The starting design is a nanobody modelled against the U6 snRNA-associated Sm-like protein LSm8 of Blastocystis hominis, where it lies mainly across the target's strands. All structures and changes in binding described here come from computation, and none from experiment.

Target sequence: MAEELGKMMNKKVVILTNDGRTFTGMLRGVDQVTNLILEDVEERIFSQTEPMRVEKYDVYLFRGDDTSLIGLYSEEKDGQVNWSEVRADPVGPITHYSCLFKQSILHY

Starting design: QVQLVESGGGSVQAGGSLRLSCAASGVTSLIVQMGWFRQAPGKQREFVAAILVGSGITYYADSVKGRFTITRDNAKNTMYLQMDSLKPEDTAVYYCNAIAIPSPDKAKIYWGQGTQVTVSS

Predicted starting complex, target first:
Amino acid sequence: MAEELGKMMNKKVVILTNDGRTFTGMLRGVDQVTNLILEDVEERIFSQTEPMRVEKYDVYLFRGDDTSLIGLYSEEKDGQVNWSEVRADPVGPITHYSCLFKQSILHY
Amino acid sequence: QVQLVESGGGSVQAGGSLRLSCAASGVTSLIVQMGWFRQAPGKQREFVAAILVGSGITYYADSVKGRFTITRDNAKNTMYLQMDSLKPEDTAVYYCNAIAIPSPDKAKIYWGQGTQVTVSS
């Protein structure tokens, strides 16, 4: 866990929370209880009726006990999806998050 | 409520060394991580090194591994960056930062004003 998080330090990552929310941002810190501190954060919000939208945050703290997955962000994979056409339950088709990751995904 | 003051910047010939300092003041007991970033003219700010308070775990950018060493004096709330084998590419304004967690669900990032490092060939 700690060694794999170190490889992601100060790189752009994708976070999936336990309640199914998806975030991207720069991993700036990990505290002693494995909370994650990100900068330049975007939350991707899906809808069954509207296009995916993005909420932005300057700094965001993710509690370790609320985090399901973290992995390196892939601009290449992200760019292969037409997000304006995606319609999804906000929690539902979580399988689409794989389109944001490089090869390595760390399960919390 | 954290203030950061960098010092130790200057000019040096390639192959030389410099030691940067970053003194933290204010509500420093809430700091969980300190680090260094740098920005060269016309380029984006880039990560250099970080150190976790308490555990002392360090992280380095690939471009500085083996040449730069980050340390921290917990008693003085002061972080250091020893920069050896300096190259002209290391020329930049160096910024220290600190990450604090003032409440269980809120984080803040503080920045210093920067110190210039110039490496001549």
């Amino acid at each position: 866990m700690a060694e794999e998080l170190g490889k992601m330090m100060n790189k752009k990552v994708v976070i999936l929370t336990n309640d199914g929310r998806t975030f991207t941002g720069m991993l700036r810190g990990v505290d002693q209880v494995t909370n994650l501190i990100l900068e330049d954060v975007e939350e991707r919000i899906f809808s069954q009726t509207e296009p995916m939208r993005v909420e932005k945050y300057d700094v965001y703290l993710f509690r370790g006990d609320d985090t399901s997955l973290i992995g390196l962000y892939s601009e290449e994979k992200d760019g292969q999806v037409n997000w304006s056409e995606v319609r999804a339950d906000p929690v539902g088709p979580i399988t689409h998050y794989s389109c944001l990751f490089k090869q390595s995904i760390l399960h919390y | 409520q954290v203030q950061l003051v960098e010092s130790g910047g200057g000019s040096v010939q390639a192959g030389g060394s410099l030691r940067l300092s970053c003194a933290a003041s204010g509500v420093t007991s809430l700091i969980v991580q300190m680090g260094w970033f740098r920005q060269a003219p016309g380029k984006q700010r880039e990560f250099v090194a970080a150190i976790l308070v308490g555990s002392g775990i360090t992280y380095y950018a690939d471009s500085v591994k083996g040449r730069f060493t980050i340390t921290r004096d917990n008693a003085k709330n002061t972080m250091y960056l020893q920069m050896d084998s300096l190259k002209p590419e290391d020329t930049a304004v160096y910024y220290c930062n600190a990450i604090a967690i003032p409440s269980p669900d809120k984080a803040k990032i503080y920045w210093g004003q920067g110190t210039q490092v110039t490496v001549s060939s």

Residues are numbered sequentially along each chain, not by an antibody scheme. The binder's CDR3 supplies a nonpolar patch: Ile99, Ile101, Ala107 and Ile109 together cover target Arg28, Ile37, Glu39, Val59 and Leu61. In CDR1, Gln33 forms a hydrogen bond to the backbone of target Arg28. Framework Phe47 rests on target Asn10, and Tyr59 of CDR2 lies against target Gly6 and Met9.

Each candidate is compared with the reference, the best design so far, which is initially the starting design. All mutations are in the binder.

What happens with Tyr59 to Lys in CDR2 and Pro104 to Ala in CDR3?

Prediction: The candidate scores far below the reference. Tyr59 lays a broad ring against target Gly6 and Met9, while Pro104 only grazes target Leu61 and Arg63. The candidate has no reliable placement, so its new contacts are unknown. Losing the ring or loosening the loop could be responsible.

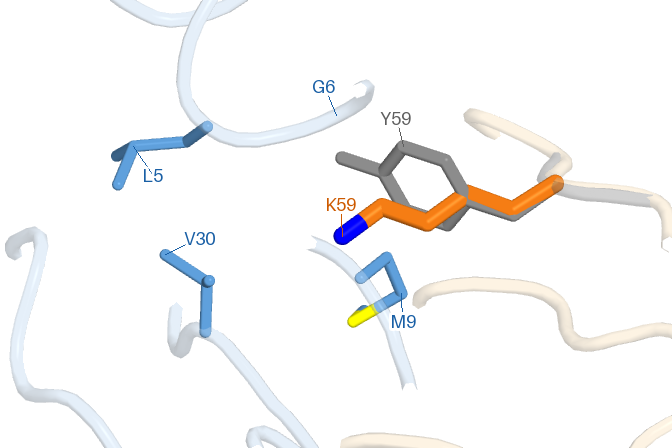
Tyr59 to Lys is overlaid on the reference pose near target Gly6 and Met9, with the old side chain gray, the new one orange and target residues blue. The close-ups each come from a single predicted structure, whose polar contacts are dashed; a bond that most other predictions lack is treated as absent in the text.

How does Tyr59 to Leu fare alongside Ile99 to Gln in CDR3?

Prediction: It scores far below the reference, and its position on the target is uncertain. Leucine keeps position 59 nonpolar but lacks a flat face. Glutamine brings a polar amide where Ile99 meets target Arg28 and Ile37, which may suit that patch poorly.

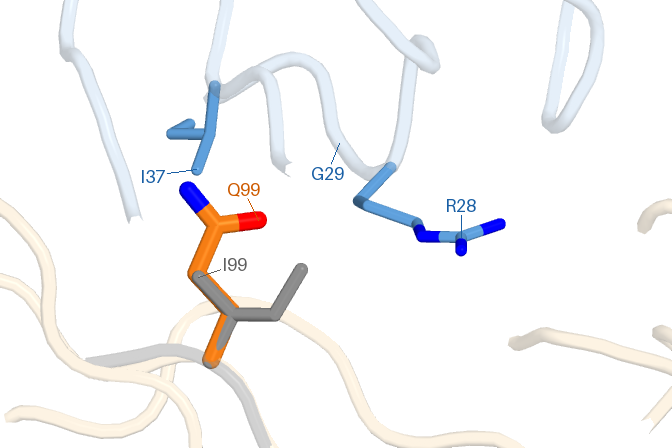
Ile99 to Gln is overlaid on the reference pose beside target Arg28 and Ile37.

What about Tyr59 to Gln with Ile99 to Tyr?

Prediction: This pair also lands far below the reference. No dependable pose emerges. One ring is removed from target Met9, and another is added where a compact isoleucine fits against target Arg28 and Ile37, perhaps crowding them.

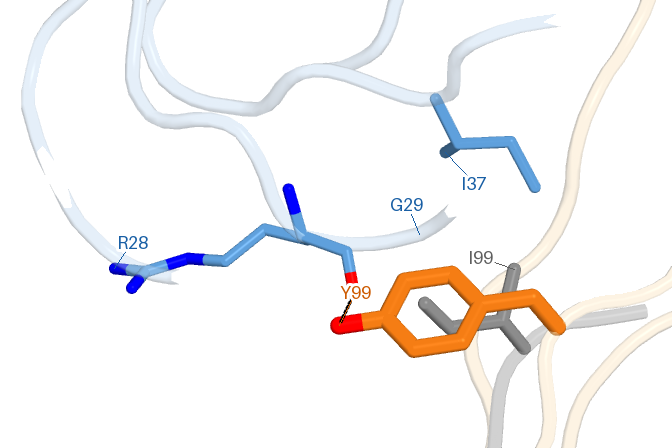
Ile99 to Tyr is shown with target Arg28, Gly29 and Ile37.

Where does Val32 to Ile in CDR1, with Tyr59 to Asp, place the design?

Prediction: Far below the reference. Val32 has no lasting target contact, and isoleucine adds just one carbon. Aspartate, a short charged group replacing the ring on target Gly6 and Met9, seems the likelier cause, though the candidate has no trustworthy pose to confirm it.

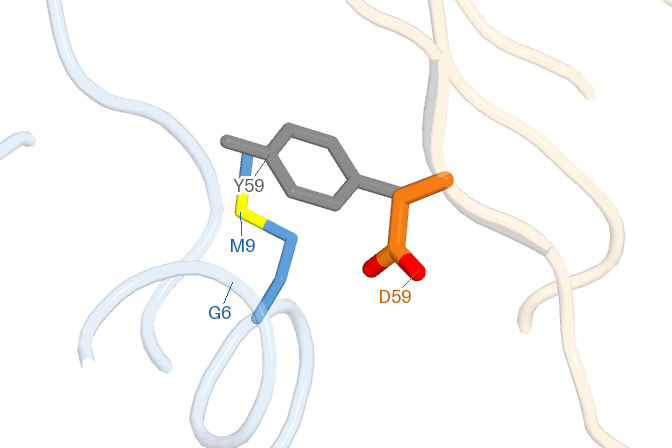
Tyr59 to Asp is overlaid on the reference pose near target Gly6 and Met9.

What follows from Tyr59 to Ala and Pro104 to Tyr?

Prediction: The score falls far below the reference, and the binder finds no settled position. Alanine leaves only a methyl group to cover target Met9. Tyrosine offers more surface than Pro104 presents to target Leu61, but gives up proline's restraint on the backbone.

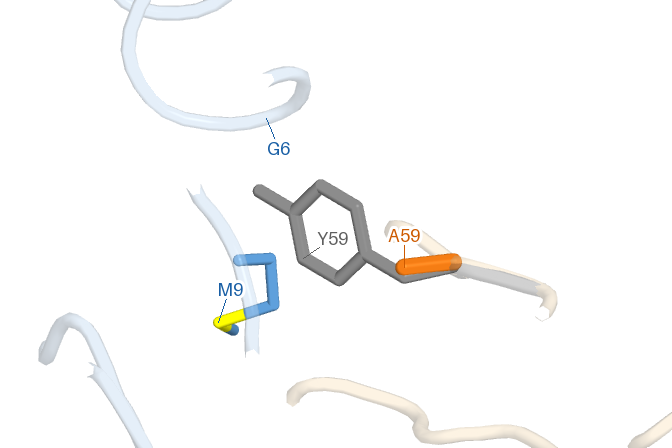
Tyr59 to Ala is overlaid on the reference pose near target Gly6 and Met9.

How do Pro104 to Ile and Ala107 to Ser, both in CDR3, compare?

Prediction: Together they score far below the reference. Ala107 nestles against target Ile37 and Leu61, nonpolar side chains that cannot satisfy a serine hydroxyl. That mismatch or the missing proline may explain why no clear pose is found, even with Tyr59 intact.

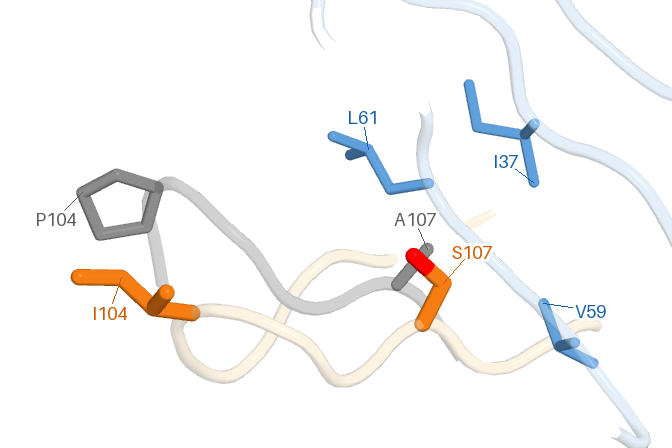
Ala107 to Ser and Pro104 to Ile are shown with target Ile37, Val59 and Leu61.

What is the effect of Leu52 to Tyr and Tyr59 to Asn in CDR2?

Prediction: The candidate comes in far below the reference, with its placement unresolved. Leu52 only brushes target Val30, and a ring there may be too bulky. Asparagine, small and polar, probably cannot cover target Gly6 and Met9 as tyrosine does.

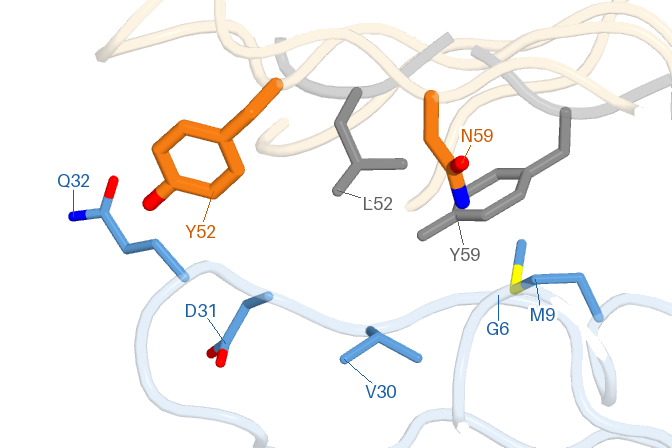
Leu52 to Tyr and Tyr59 to Asn are shown with target Gly6, Met9 and Val30 through Gln32.

What happens when CDR3 takes Ile99 to Ser and Ile109 to Lys?

Prediction: It scores far below the reference. Both isoleucines lean on target Arg28, with Ile99 also reaching target Ile37, and Ile109 reaching target Glu39 and Val59. Lysine could pair with the glutamate but could also repel the arginine, while serine removes nonpolar surface. No credible pose shows which effect matters.

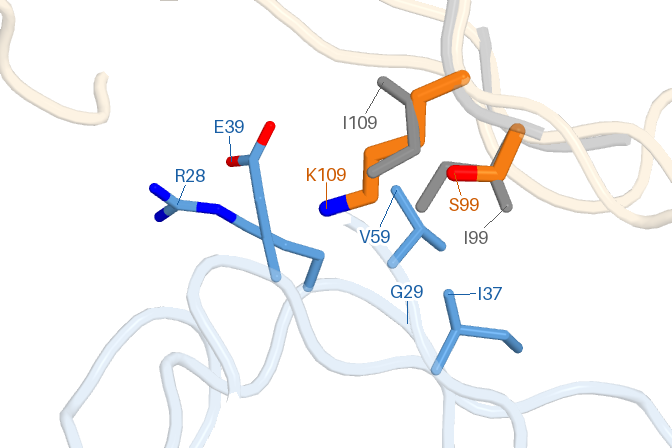
Ile109 to Lys and Ile99 to Ser are overlaid on the reference pose by target Arg28, Ile37, Glu39 and Val59.

How does Gln33 to Leu in CDR1 do with Asp105 to Phe in CDR3?

Prediction: The result is far below the reference, without a well-defined pose. Leucine's side chain cannot make a hydrogen bond like the one from Gln33 to the backbone of target Arg28. Asp105 scarcely reaches target Leu61, and an oily ring there brings no evident rescue.

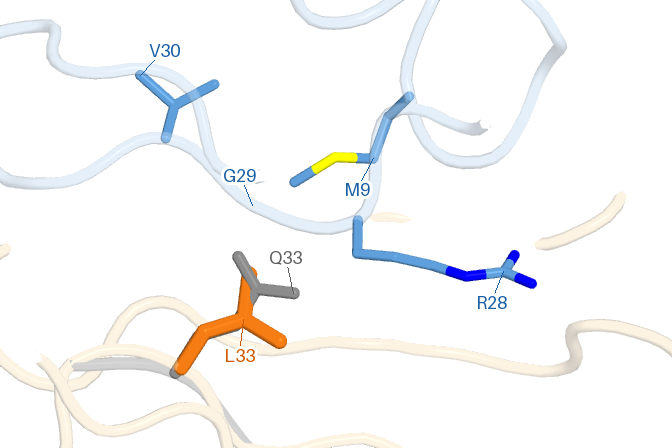
Gln33 to Leu is overlaid on the reference pose near target Met9 and Arg28 through Val30.

What about Ile101 to Met and Ile109 to Val in CDR3?

Prediction: These mutations score far below the reference, and the pose is uncertain. Methionine is more flexible than the isoleucine on target Leu61, and valine is shorter than the one spanning target Arg28, Glu39 and Val59. Both remain nonpolar, which suggests that shape matters too.

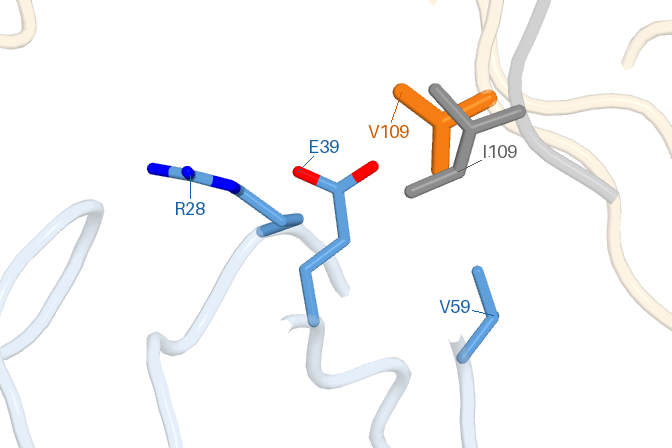
Ile109 to Val is shown with target Arg28, Glu39 and Val59.

Where do Ile101 to Lys and Ala107 to Met leave the design?

Prediction: They leave it far below the reference. Both original residues touch target Leu61, and Ala107 also meets target Ile37. Lysine brings charge to this oily surface, and methionine needs much more room than alanine. Either might account for the lack of a reliable pose.

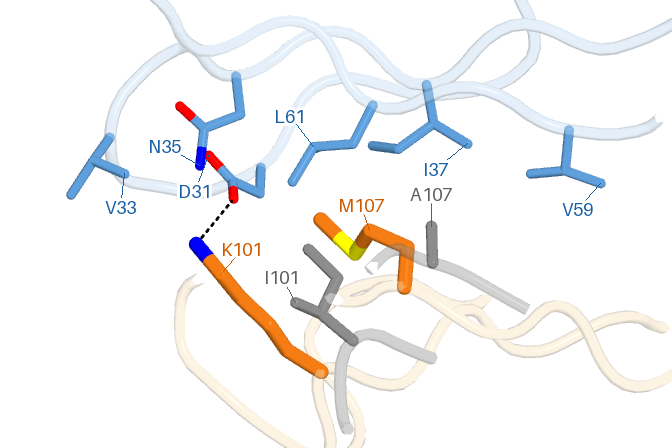
Ala107 to Met and Ile101 to Lys are shown with target Asp31, Asn35, Ile37 and Leu61.

What comes of Tyr59 to Val with Ile99 to Asn?

Prediction: The candidate scores far below the reference and cannot be placed with confidence. Valine offers target Met9 less surface than a ring does, and asparagine puts an amide beside target Ile37. The loss may arise at either site or both.

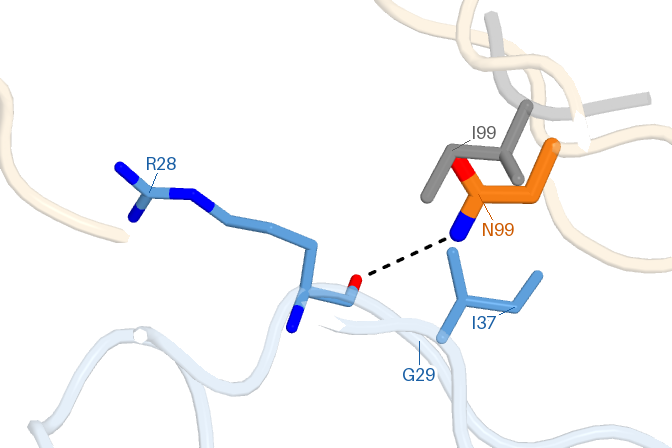
Ile99 to Asn is shown with target Arg28, Gly29 and Ile37.

How does Gln33 to Arg fare with Ile109 to Val?

Prediction: Its score is far below the reference, again with no firm pose. Arginine can donate hydrogen bonds, but it is longer than Gln33 and brings positive charge near target Arg28. Valine also trims the contact with target Glu39 and Val59, in principle, so the cause stays open.

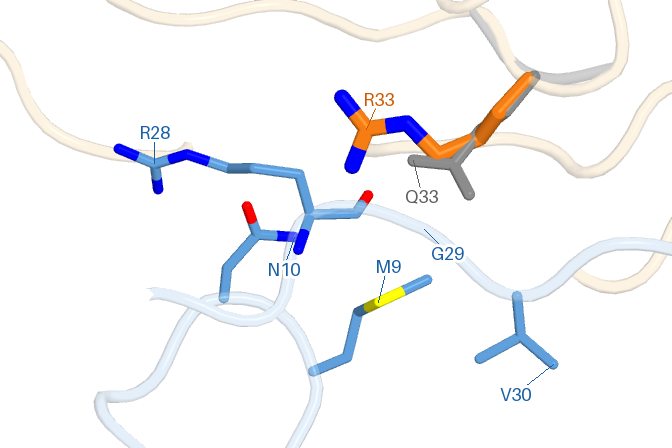
Gln33 to Arg is overlaid on the reference pose near target Asn10 and Arg28 through Val30.

What do Val32 to His and Asp105 to Ile produce?

Prediction: The candidate scores below the reference, by a smaller margin than the earlier ones. Val32 makes no steady contact and Asp105 only skims target Leu61, yet the pose becomes uncertain. The contacts do not explain this loss.

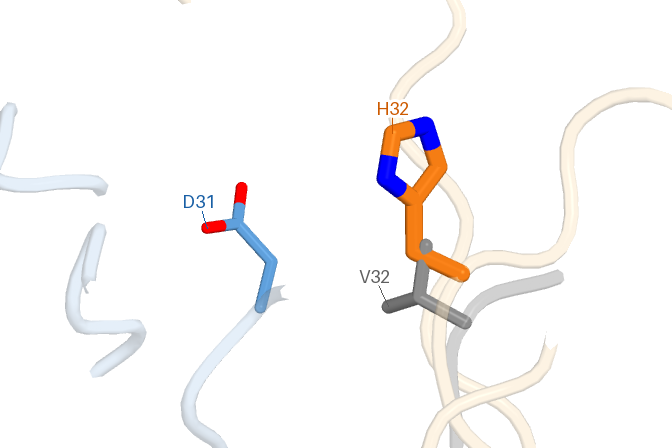
Val32 to His is shown with target Asp31.

What happens with Ser29 to Asp in CDR1 and Ile57 to Thr in CDR2?

Prediction: This candidate scores above the reference and replaces it, so both mutations carry forward. Neither position holds a steady target contact before or after. Both become more polar, which generally suits solvent-facing sites, but direct contacts do not account for the gain.

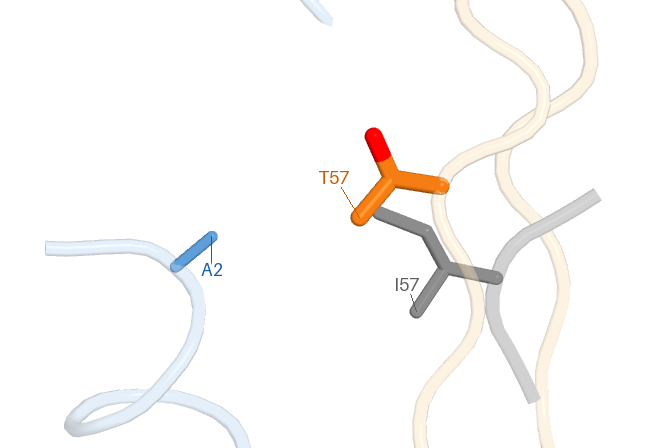
Ile57 to Thr is shown with target Ala2.

How do Val32 to Asn and Pro104 to Ser compare?

Prediction: They score far below the new reference. In that reference, binder Val32 rests on target Asp31 and Pro104 lightly touches target Leu61. Asparagine adds hydrogen-bonding groups and serine may make CDR3 more flexible, but without a dependable pose their effects cannot be separated.

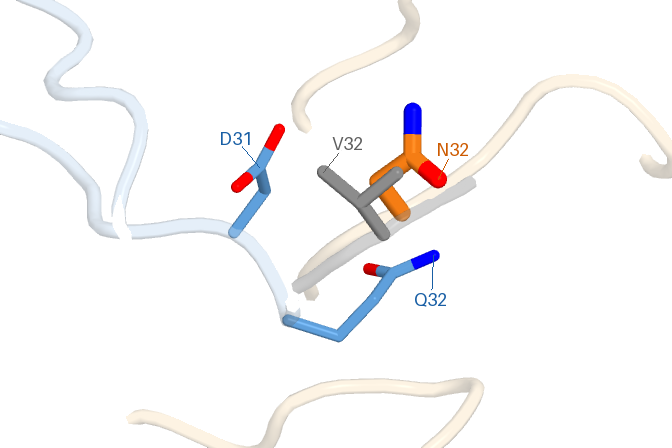
Val32 to Asn is shown with target Asp31 and Gln32.

What about Val32 to Asn with Gly54 to Trp in CDR2?

Prediction: The pair scores far above the reference, and the candidate takes its place with both mutations. Binder Asn32 keeps valine's contact with target Asp31 and adds a hydrogen bond to the backbone of target Val30. Where Gly54 hardly reaches target Gln32, tryptophan spreads across target Val30, Asp31 and Gln32 and forms another hydrogen bond to the Val30 backbone.

Some contacts are given up: binder Gln33 loses a hydrogen bond to that same backbone, Phe37 leaves target Asn10, and Phe47 leaves target Met9. The new bonds and the broad ring plausibly outweigh these losses. Asn32 also appears in the previous candidate, so its partner mutation matters, but neither Asn32 nor Trp54 is tested alone.

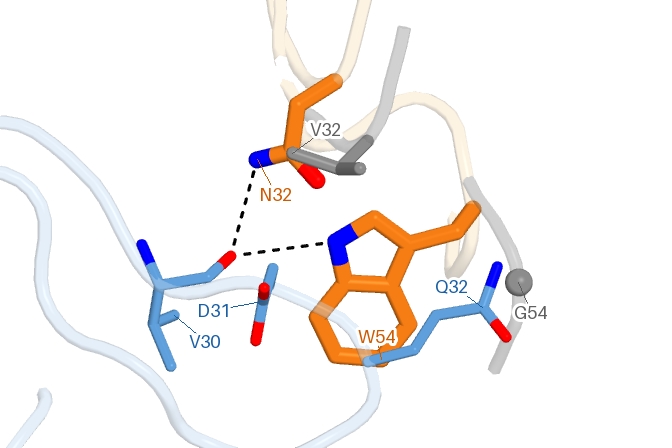
Gly54 to Trp and Val32 to Asn are shown with target Val30, Asp31 and Gln32.

What follows from Leu52 to Arg and Pro104 to Ser?

Prediction: The score drops far below the reference, and no convincing pose remains. Leu52 sits at the edge of target Val30, where a long charged side chain may fit badly. Pro104 only grazes target Asn35 and Leu61, yet every candidate replacing it scores far lower, hinting at a role in loop shape.

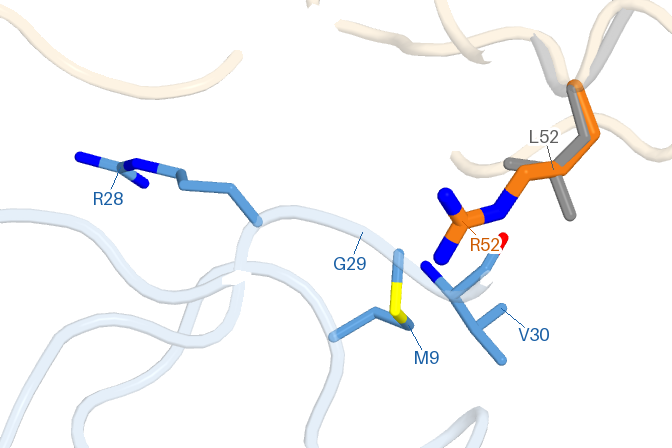
Leu52 to Arg is overlaid on the reference pose near target Met9 and Arg28 through Val30.

What is the effect of Thr28 to Ile and Leu30 to Ser in CDR1?

Prediction: The candidate scores about level with the reference, and neither mutation is kept. These binder positions have no steady target contact in either form, consistent with their tolerance. Binder Ile101 gains a contact with target Ile37, without a clear benefit.

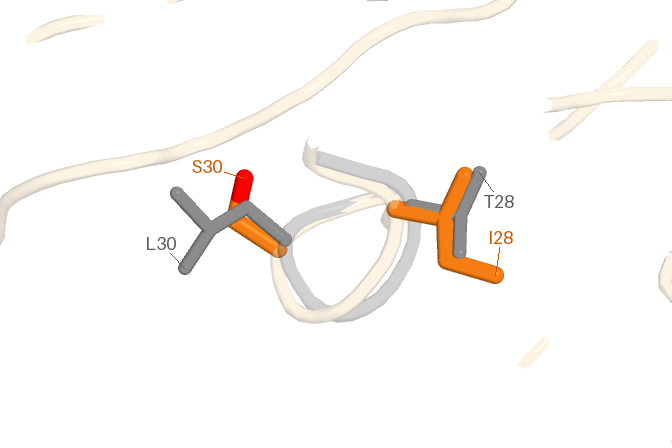
Thr28 to Ile and Leu30 to Ser are shown, with no target residue near enough to draw.

The best design overall combines Ser29 to Asp, Val32 to Asn, Gly54 to Trp and Ile57 to Thr. It scores far above the start, with moderate confidence in its predicted interface.

Final design: QVQLVESGGGSVQAGGSLRLSCAASGVTDLINQMGWFRQAPGKQREFVAAILVWSGTTYYADSVKGRFTITRDNAKNTMYLQMDSLKPEDTAVYYCNAIAIPSPDKAKIYWGQGTQVTVSS

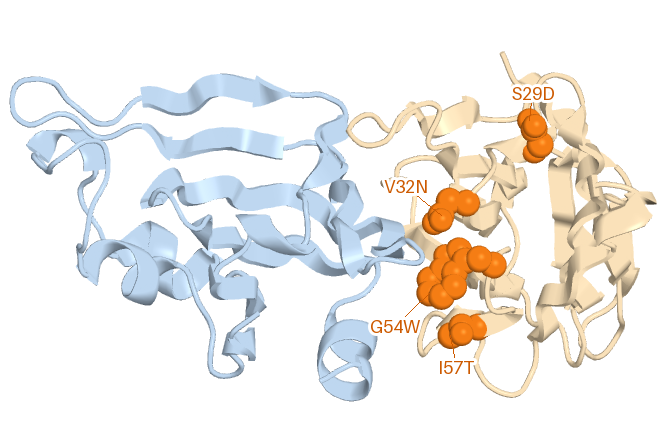
The whole final complex shows the target in pale blue, the binder in pale orange and side chains differing from the start as orange spheres.

What does this target want from a binder? The predictions favor hydrogen bonds to its backbone along Arg28 to Val30, supplied by the amides of binder Asn32 and Gln33 and by Trp54, whose large ring also covers target Val30 through Gln32. They favor keeping aromatic residues nearby: binder Tyr59 on target Met9, Phe47 on target Asn10 and Phe37 on target Arg28. Binder Arg45 forms a salt bridge with target Glu39, though it also lies near the like-charged target Arg28.

In CDR3, the predictions favor closely fitting nonpolar side chains: Ile99 on target Arg28 and Ile37, a small Ala107 on target Ile37 and Leu61, and Ile109 on target Glu39 and Val59. Ile101, which meets target Asp31 in the final model, and Pro104 are also worth keeping, while polar residues are accepted at binder positions 29 and 57.

The predictions disfavor replacing Tyr59 with the nonaromatic residues tried, exchanging Gln33 or Leu52, and adding charge, polarity or bulk to the CDR3 patch. Because every candidate carries two mutations, these preferences are inferences from pairs.